Binder variants against a DUF1441 domain-containing protein

The target is a DUF1441 domain-containing protein from Chromobacteriaceae, possibly a single domain of it: MRALLDYLNTCCLSESQLLFRCGLTPERLEALQREGRAPLPSYRLRCAGAVTSFFGEHALEGELAWYPQAMAEWLIAAEHADAAALRAHFERRYRAELARLTEQGLAVEPAGGLDEEWAHFLAGTYGVCTRHGRVEQIAAKGAMVALIDRLTERQARVSLPAPELALLRRAVDLLDEVEAWFAPHERAASSRARCVDGVRRRYLGGGA

The starting design is a 78-residue minibinder: MKSAKRELEKFKRLFQIEYEEGNIDQMEGAHSFLADFGEEKIQEAKDNGEDPDEVQEFRQLLDEALEDFLDKIEEMRS

Modelled complex:
């Protein structure tokens, strides 16, 4: 519990912190979520226990929620935009980031439809697996995992030629920058363990 | 443009919180988001035929805020 709470409070925003930053009520946030204009929490902690102080013990039960840090700016924008406009905003930024990466010489596959990505965004999934939950980080993470898997043939390749190895290093460095550190109980199964740590160890001389 | 101005003030408040906490990555995120979102609001207002003087006023407010954000980001990086 302590290690998880340290991670969440360091790398995410609690619902209270989010609402304070945005000047929103819990009821307004809930309405935006019901309307498909804002994501659900990335982490929910259901707890039952007791708090003890000088005044004695008090039994309590409840649920705590955490969001990625970029949820704050999203909520400010969402207050006066409908779901269709917000989805268009998400898709535009997503495609713009893929174009930027292509211009930088990263061999990025063109995006098809973004139905699944939008659904994952609304479900809160990207606050688990990206550094801050920004649309650019979502796009870059997906593109770099795909590129790493293509270059290594999902790590079936024994070695890569020097040009491909240089590209692999760039992809891993960008992925390291944009993806989450991951919660302690999630790290071992994460794309960070597989595509950053594992690829560095196997192909790139161990890296820092 | 009234709602866009209110949103701009909320972005300025968010940025100020991140600045006081020393969260430079979040300051950069807020700047990037506002720059993009502000251009969308301006284009939306033009498409809806809003008063050009109102649109220009908002653009001036937006540019001023973005410039202030960048100055503070550079200050913190130095």
């Amino acid at each position: 519990m302590r290690a998880l709470l340290d991670y969440l409070n360091t790398c995410c925003l609690s619902e209270s912190q989010l609402l304070f930053r945005c000047g929103l009520t819990p009821e307004r946030l809930e309405a935006l979520q019901r309307e498909g204009r804002a994501p659900l929490p990335s982490y929910r902690l259901r707890c039952a226990g007791a708090v003890t102080s000088f005044f004695g013990e008090h039994a309590l039960e409840g649920e705590l929620a955490w969001y990625p840090q970029a949820m704050a700016e999203w909520l400010i924008a969402a207050e006066h935009a409908d779901a269709a406009a917000l989805r268009a905003h998400f898709e535009r930024r997503y495609r713009a980031e893929l174009a930027r990466l292509t211009e930088q010489g990263l061999a990025v596959e063109p995006a098809g439809g973004l139905d699944e990505e939008w659904a994952h965004f609304l479900a809160g999934t990207y606050g688990v697996c990206t550094r801050h939950g920004r649309v650019e980080q979502i796009a870059a993470k997906g593109a770099m995992v795909a590129l790493i898997d293509r270059l290594t043939e999902r790590q079936a390749r024994v070695s890569l030629p020097a040009p491909e190895l240089a590209l692999l290093r760039r992809a891993v460095d960008l992925l390291d920058e944009v993806e989450a550190w991951f919660a302690p109980h999630e790290r071992a199964a994460s794309s960070r363990a597989r595509c950053v740590d594992g690829v560095r160890r196997r192909y790139l001389g161990g890296g820092a | 443009m009234k709602s866009a101005k209110r949103e701009l003030e909320k972005f300025k408040r968010l940025f100020q919180i991140e600045y006081e906490e020393g969260n430079i990555d979040q300051m950069e995120g807020a700047h990037s988001f506002l720059a993009d979102f502000g251009e969308e609001k301006i284009q939306e207002a033009k498409d809806n035929g809003e008063d050009p003087d109102e649109v220009q006023e908002f653009r001036q407010l937006l540019d001023e805020a973005l410039e202030d954000f960048l100055d503070k980001i550079e200050e913190m990086r130095s």

The site is mostly helical. Binder helix 1 runs along target Arg21, Glu73, Ile76 and His80, while helix 2 reaches from target Gln69 and His132 across Trp74 and Ala77 to His89 and Arg92. All structures and binding effects here are computed, not measured. Each trial modifies the template, meaning the best design so far.

In trial 1, the model predicts that Phe33Tyr severely impairs recognition of the target. Binder Phe33, on helix 2, sits among target Glu73, Trp74, Ala77, His89 and Arg93. With tyrosine, the binder cannot be placed reliably, suggesting that this pocket has little room for an added hydroxyl. Phe33 stays.

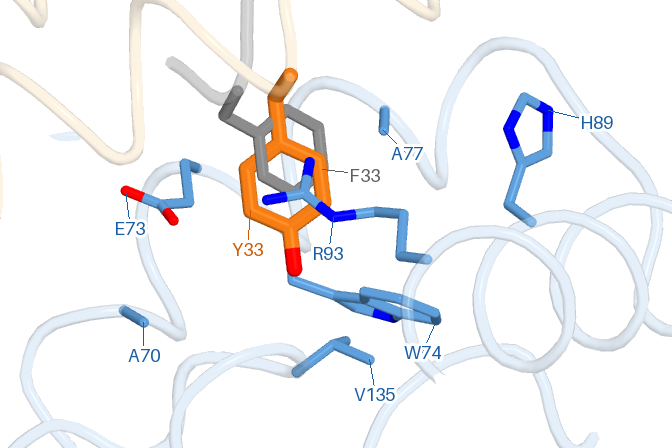
Phe33Tyr, with the old side chain in gray, the new one in orange, and target residues including Glu73, Trp74 and His89 in blue. These views use one predicted model apiece and draw its polar contacts as dashes; only those that persist from model to model count as bonds in the text.

Should the binder carry Leu14Ile, as in trial 2, its affinity is expected to fall. Binder Leu14, on helix 1, rests against target Arg21, Ala72, Glu73 and Ile76, whereas the variant's placement is uncertain. Isoleucine branches closer to the backbone and may fit this surface or the helix less well. Leu14 is kept.

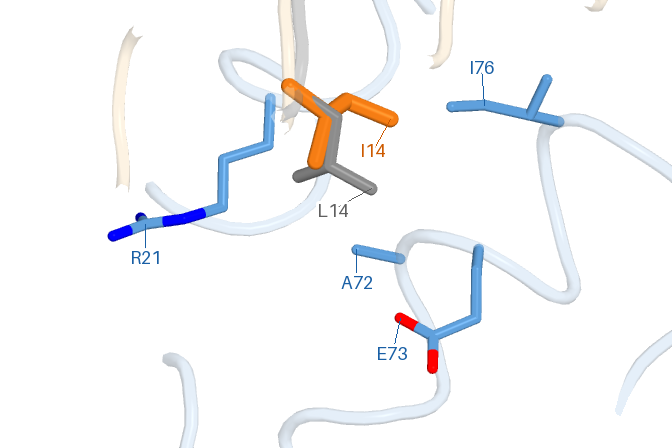
Leu14Ile, overlaid on the template's pose, with target Arg21, Ala72, Glu73 and Ile76.

For Ala30Asn in trial 3, the predicted change in binding is a large increase. On helix 2, alanine only grazes target Glu73, and asparagine grazes Glu73 and Arg134. Binder Gln26 gains a hydrogen bond to target Arg134, while binder Glu18 loses its salt bridge to target Arg21. These shifts hardly explain so large a gain. The variant becomes the template.

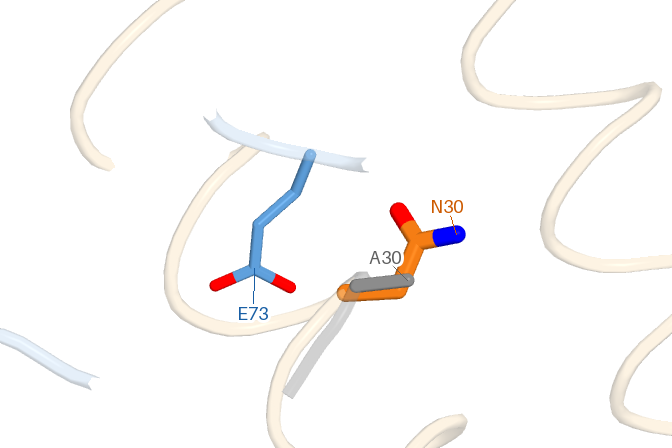
Ala30Asn beside target Glu73.

Phe11Met/Asn23Glu, placed in the template in trial 4, shifts modelled binding sharply for the worse. Binder Phe11, on helix 1, lies against target Glu73 and Ile76, and the binder's loop residue Asn23 brushes target Gln69. The variant has no dependable bound arrangement. Lost aromatic packing is a plausible cause, but the mutations are not separated. Neither is kept.

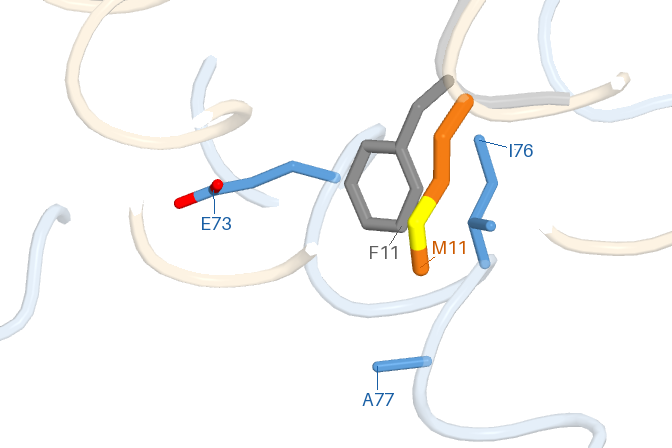
Phe11Met with target Glu73, Ile76 and Ala77.

Trial 5 tests Lys41Val/Leu70Lys, and the computed verdict is beneficial. On helix 2, Val41 packs against target His80, which lysine scarcely reached. Binder Phe37 also gains contact with that histidine, while binder Ser3 loses it. Binder position 70, on helix 3, has no lasting target contact in either form. Better nonpolar packing around the histidine may be responsible, though neither mutation is isolated. Both carry forward.

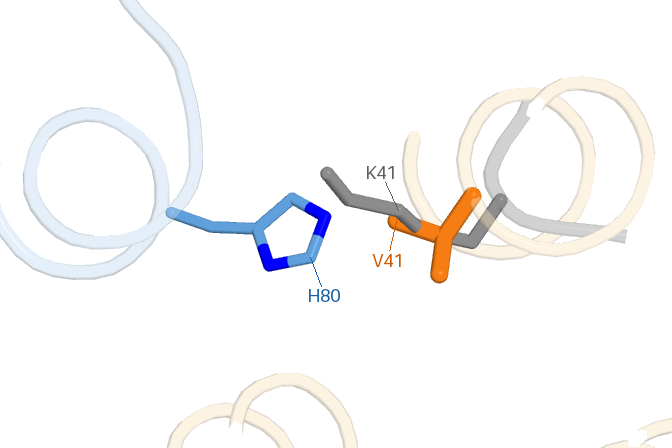
Lys41Val beside target His80.

According to the model, Glu64Gln in trial 6 probably leaves recognition intact. Neither side chain at this helix 3 position engages the target steadily, and a new hydrogen bond from binder Ser3 to target His80 brings no evident benefit. The template keeps Glu64.

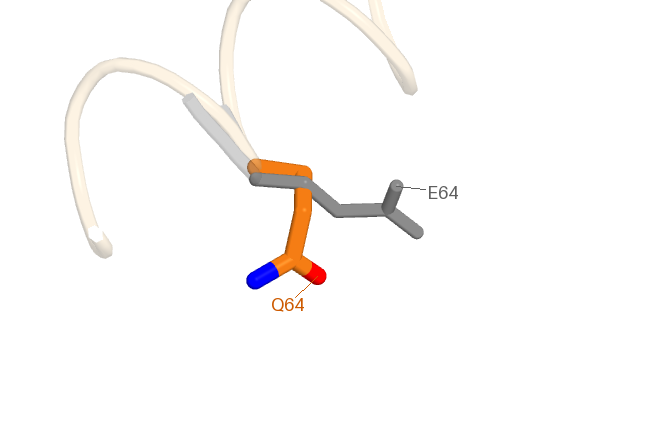
Glu64Gln, with no target residue near enough to draw.

With Arg13Ile/Asp36Tyr in trial 7, predicted affinity falls. On helix 1, isoleucine gives up the hydrogen bonds from binder Arg13 to the backbone of target Phe20 and Arg21. On helix 2, Tyr36 trades a salt bridge with target Arg92 for a backbone hydrogen bond to it and packing against Arg92 and Arg93. Binder Glu18 regains its salt bridge, but binder Gln26 stops packing against target Gln69. Either mutation could be responsible, and both are dropped.

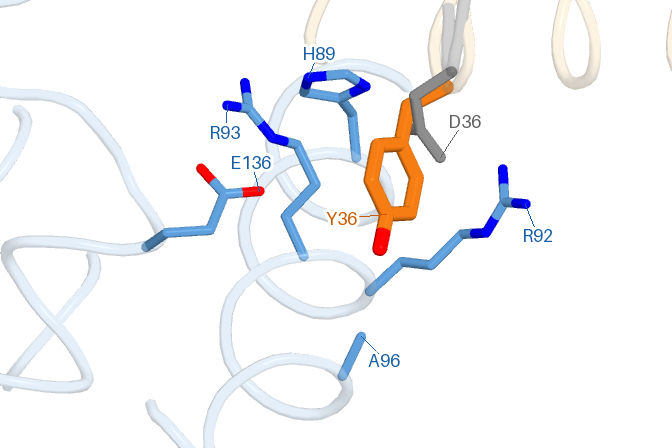
Asp36Tyr with target residues including His89, Arg92 and Arg93.

The computed effect of Ala4Thr/Gly29Gln, trial 8, is a large decrease in binding. Both positions start with only marginal contact. Thr4, on helix 1, now leans on target His80, and Gln29, on helix 2, on target Ala70 and Arg134. Despite other gains nearby, binder Gln26 loses its hydrogen bonds to target Gln69 and His132. Added bulk one turn away may dislodge it, although Thr4 cannot be cleared. The template is unchanged.

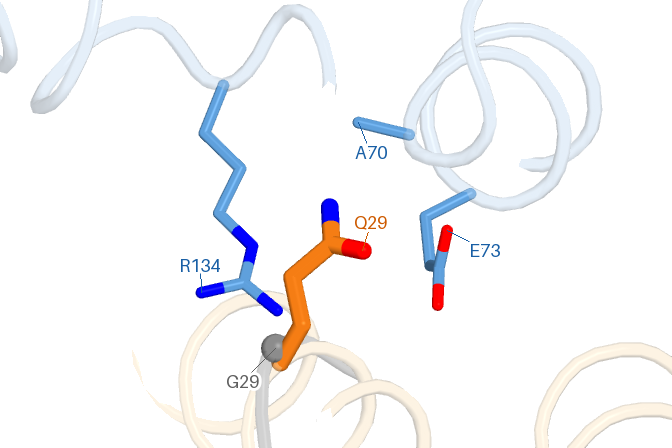
Gly29Gln with target Ala70, Glu73 and Arg134.

Introducing Phe33Arg in trial 9 makes predicted binding much less favorable. The ring's seat against target Trp74, Ala77 and their neighbors gives way to an uncertain placement of the binder. Together with the tyrosine result, this suggests a pocket suited to a wholly nonpolar ring. Phe33 again stays.

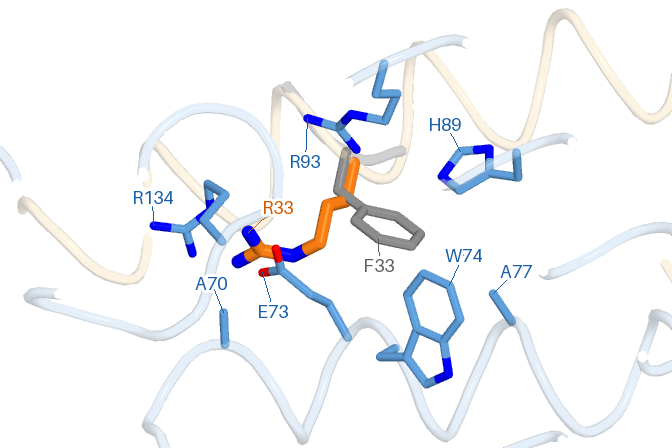
Phe33Arg, overlaid on the template's pose, with target residues including Glu73, Trp74, Ala77 and Arg93.

In trial 10, the model judges Asn30Ala/Asp36Ala beneficial. The restored Ala30 just reaches target Glu73, while Ala36 gives up the salt bridge to target Arg92 and only skims His89 and Arg93. Binder Glu18 recovers its bridge to target Arg21, binder Ser3 hydrogen-bonds to target His80, and binder Glu7 comes close to the like charge of target Glu79. Since Asn30 helped earlier, its value may depend on context, or Ala36 may outweigh its loss. Both mutations enter the template.

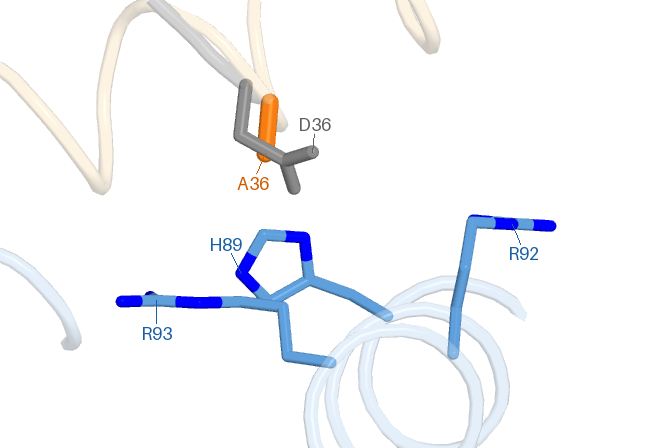
Asp36Ala with target His89, Arg92 and Arg93.

Gln26Arg, in trial 11, is predicted to impair recognition greatly. Binder Gln26, early in helix 2, hydrogen-bonds to target Gln69, His132 and Arg134. Arginine loses those bonds, lies against target Leu13 and Gln69, and brings its positive charge near target Arg21. Both the broken network and charge repulsion probably contribute. Gln26 is retained.

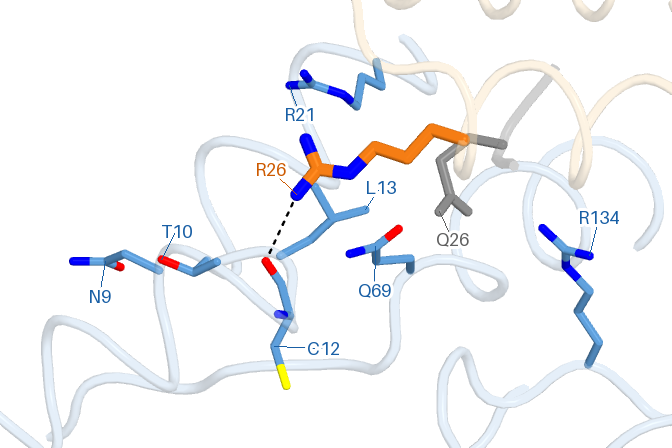
Gln26Arg with target residues including Leu13, Arg21, Gln69 and Arg134.

If the binder carries Asp25His, as in trial 12, its affinity is expected to hold steady. Either side chain at this helix 2 position rests against target His132, so the contact seems not to need a negative charge. The template keeps Asp25.

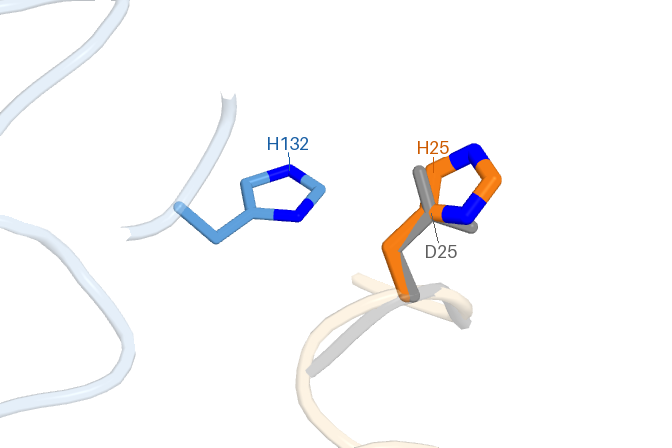
Asp25His beside target His132.

For Glu40Asp/Phe69His in trial 13, the prediction is a decrease in binding. On helix 2, the shorter Asp40 keeps the hydrogen bond to target His89 and the salt bridge to Arg92 but loses glutamate's packing against both. Binder Ile17 and Phe37 also lose some packing, while Phe11 gains some. Binder position 69, on helix 3, makes no steady target contact either way, though histidine could disturb the fold. The causes remain entangled, and neither mutation is kept.

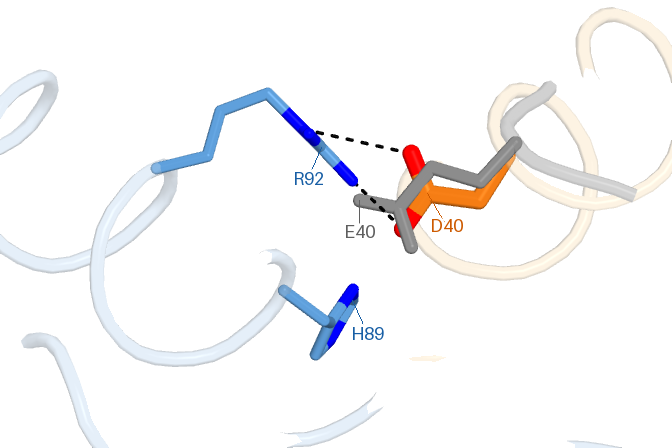
Glu40Asp with target His89 and Arg92.

Glu7Met, placed in the template in trial 14, shifts modelled binding favorably. On helix 1, glutamate touches target His80 but sits near the negative Glu79. Methionine keeps the histidine contact and adds target Ile76, and binder Lys10 gains a hydrogen bond to the backbone of target Cys22. Exchanging repulsion for nonpolar packing likely explains the gain. Met7 carries forward.

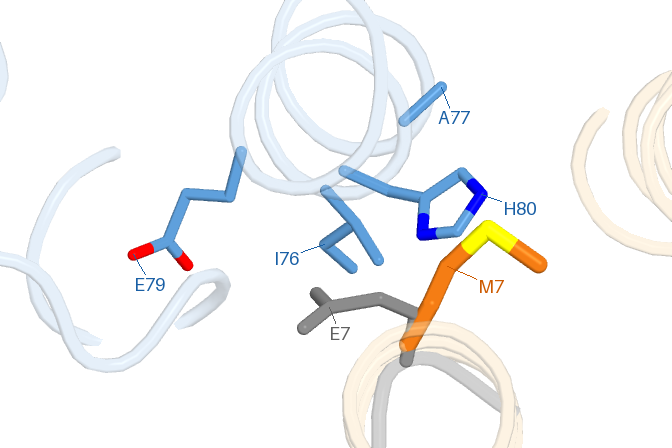
Glu7Met with target Ile76, Ala77, Glu79 and His80.

Trial 15 tests Arg13Glu, which the model finds inconsequential. Glutamate loses the hydrogen bonds to the backbone of target Phe20 and Arg21, and binder Lys10 loses its salt bridge to target Glu79. These contacts therefore seem dispensable here, so the lost Arg13 bonds may not explain trial 7. Arg13 remains in the template.

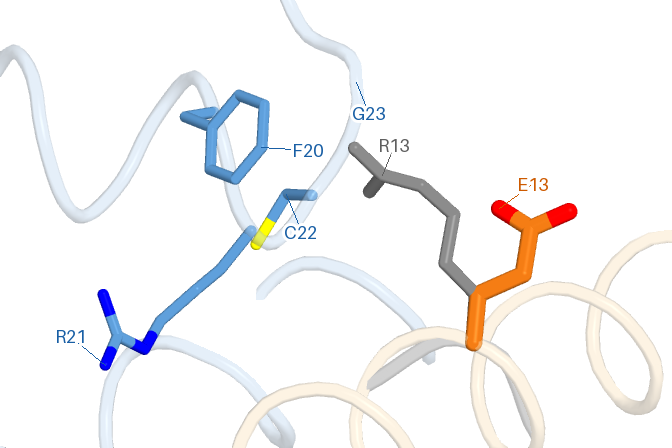
Arg13Glu with target Phe20, Arg21, Cys22 and Gly23.

With Phe11Arg/Glu40Gln in trial 16, expected affinity drops steeply. Binder Arg11 forms a salt bridge with target Glu73 but no longer covers Ile76. Binder Gln40 still touches target His89, but its hydrogen bond moves to the backbone of Ala85 and the Arg92 salt bridge disappears. Binder Arg13 and Ile17 also lose contacts around target Phe20. The new salt bridge apparently cannot offset these losses, and each mutation's share is unknown. Both are dropped.

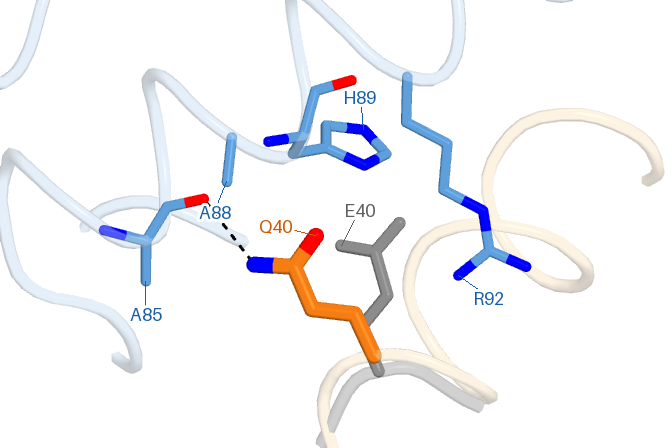
Glu40Gln with target Ala85, Ala88, His89 and Arg92.

The best design overall, from trial 14, carries Glu7Met/Asp36Ala/Lys41Val/Leu70Lys, has a confidently modelled interface and is predicted to bind far better than the start: MKSAKRMLEKFKRLFQIEYEEGNIDQMEGAHSFLAAFGEEVIQEAKDNGEDPDEVQEFRQLLDEALEDFKDKIEEMRS

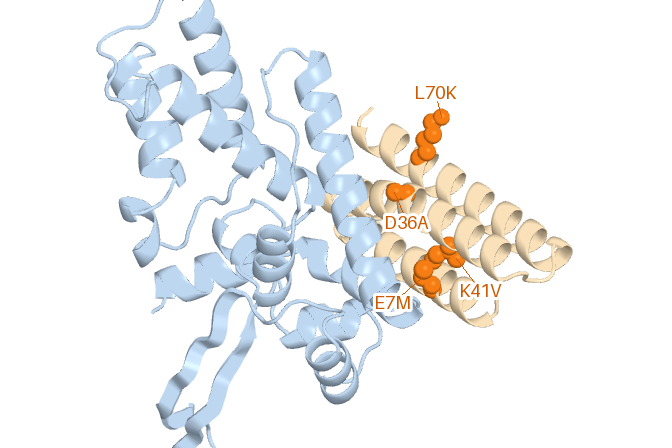
The final complex, with the target in pale blue, the binder in pale orange and the side chains that differ from the start as orange spheres.

The predictions favor a nonpolar center: binder Phe33 against target Trp74, Ala77 and His89, and binder Leu14 and probably Phe11 over target Glu73 and Ile76. Beside it, they favor nonpolar side chains around target His80, supplied by binder Met7, Phe37 and Val41, of which only Met7 is tested alone. At one end of helix 2 they favor Gln26, hydrogen-bonded to target Gln69, His132 and Arg134. At the other, paired trials suggest keeping Glu40 against target His89 and Arg92, and small residues at binder positions 29 and 36 along the way. Binder positions 13, 25 and 64 each tolerate the one substitution tested alone. The predictions argue against a hydroxyl or positive charge at binder position 33, isoleucine at 14, arginine at 26, and an acid at 7 beside target Glu79.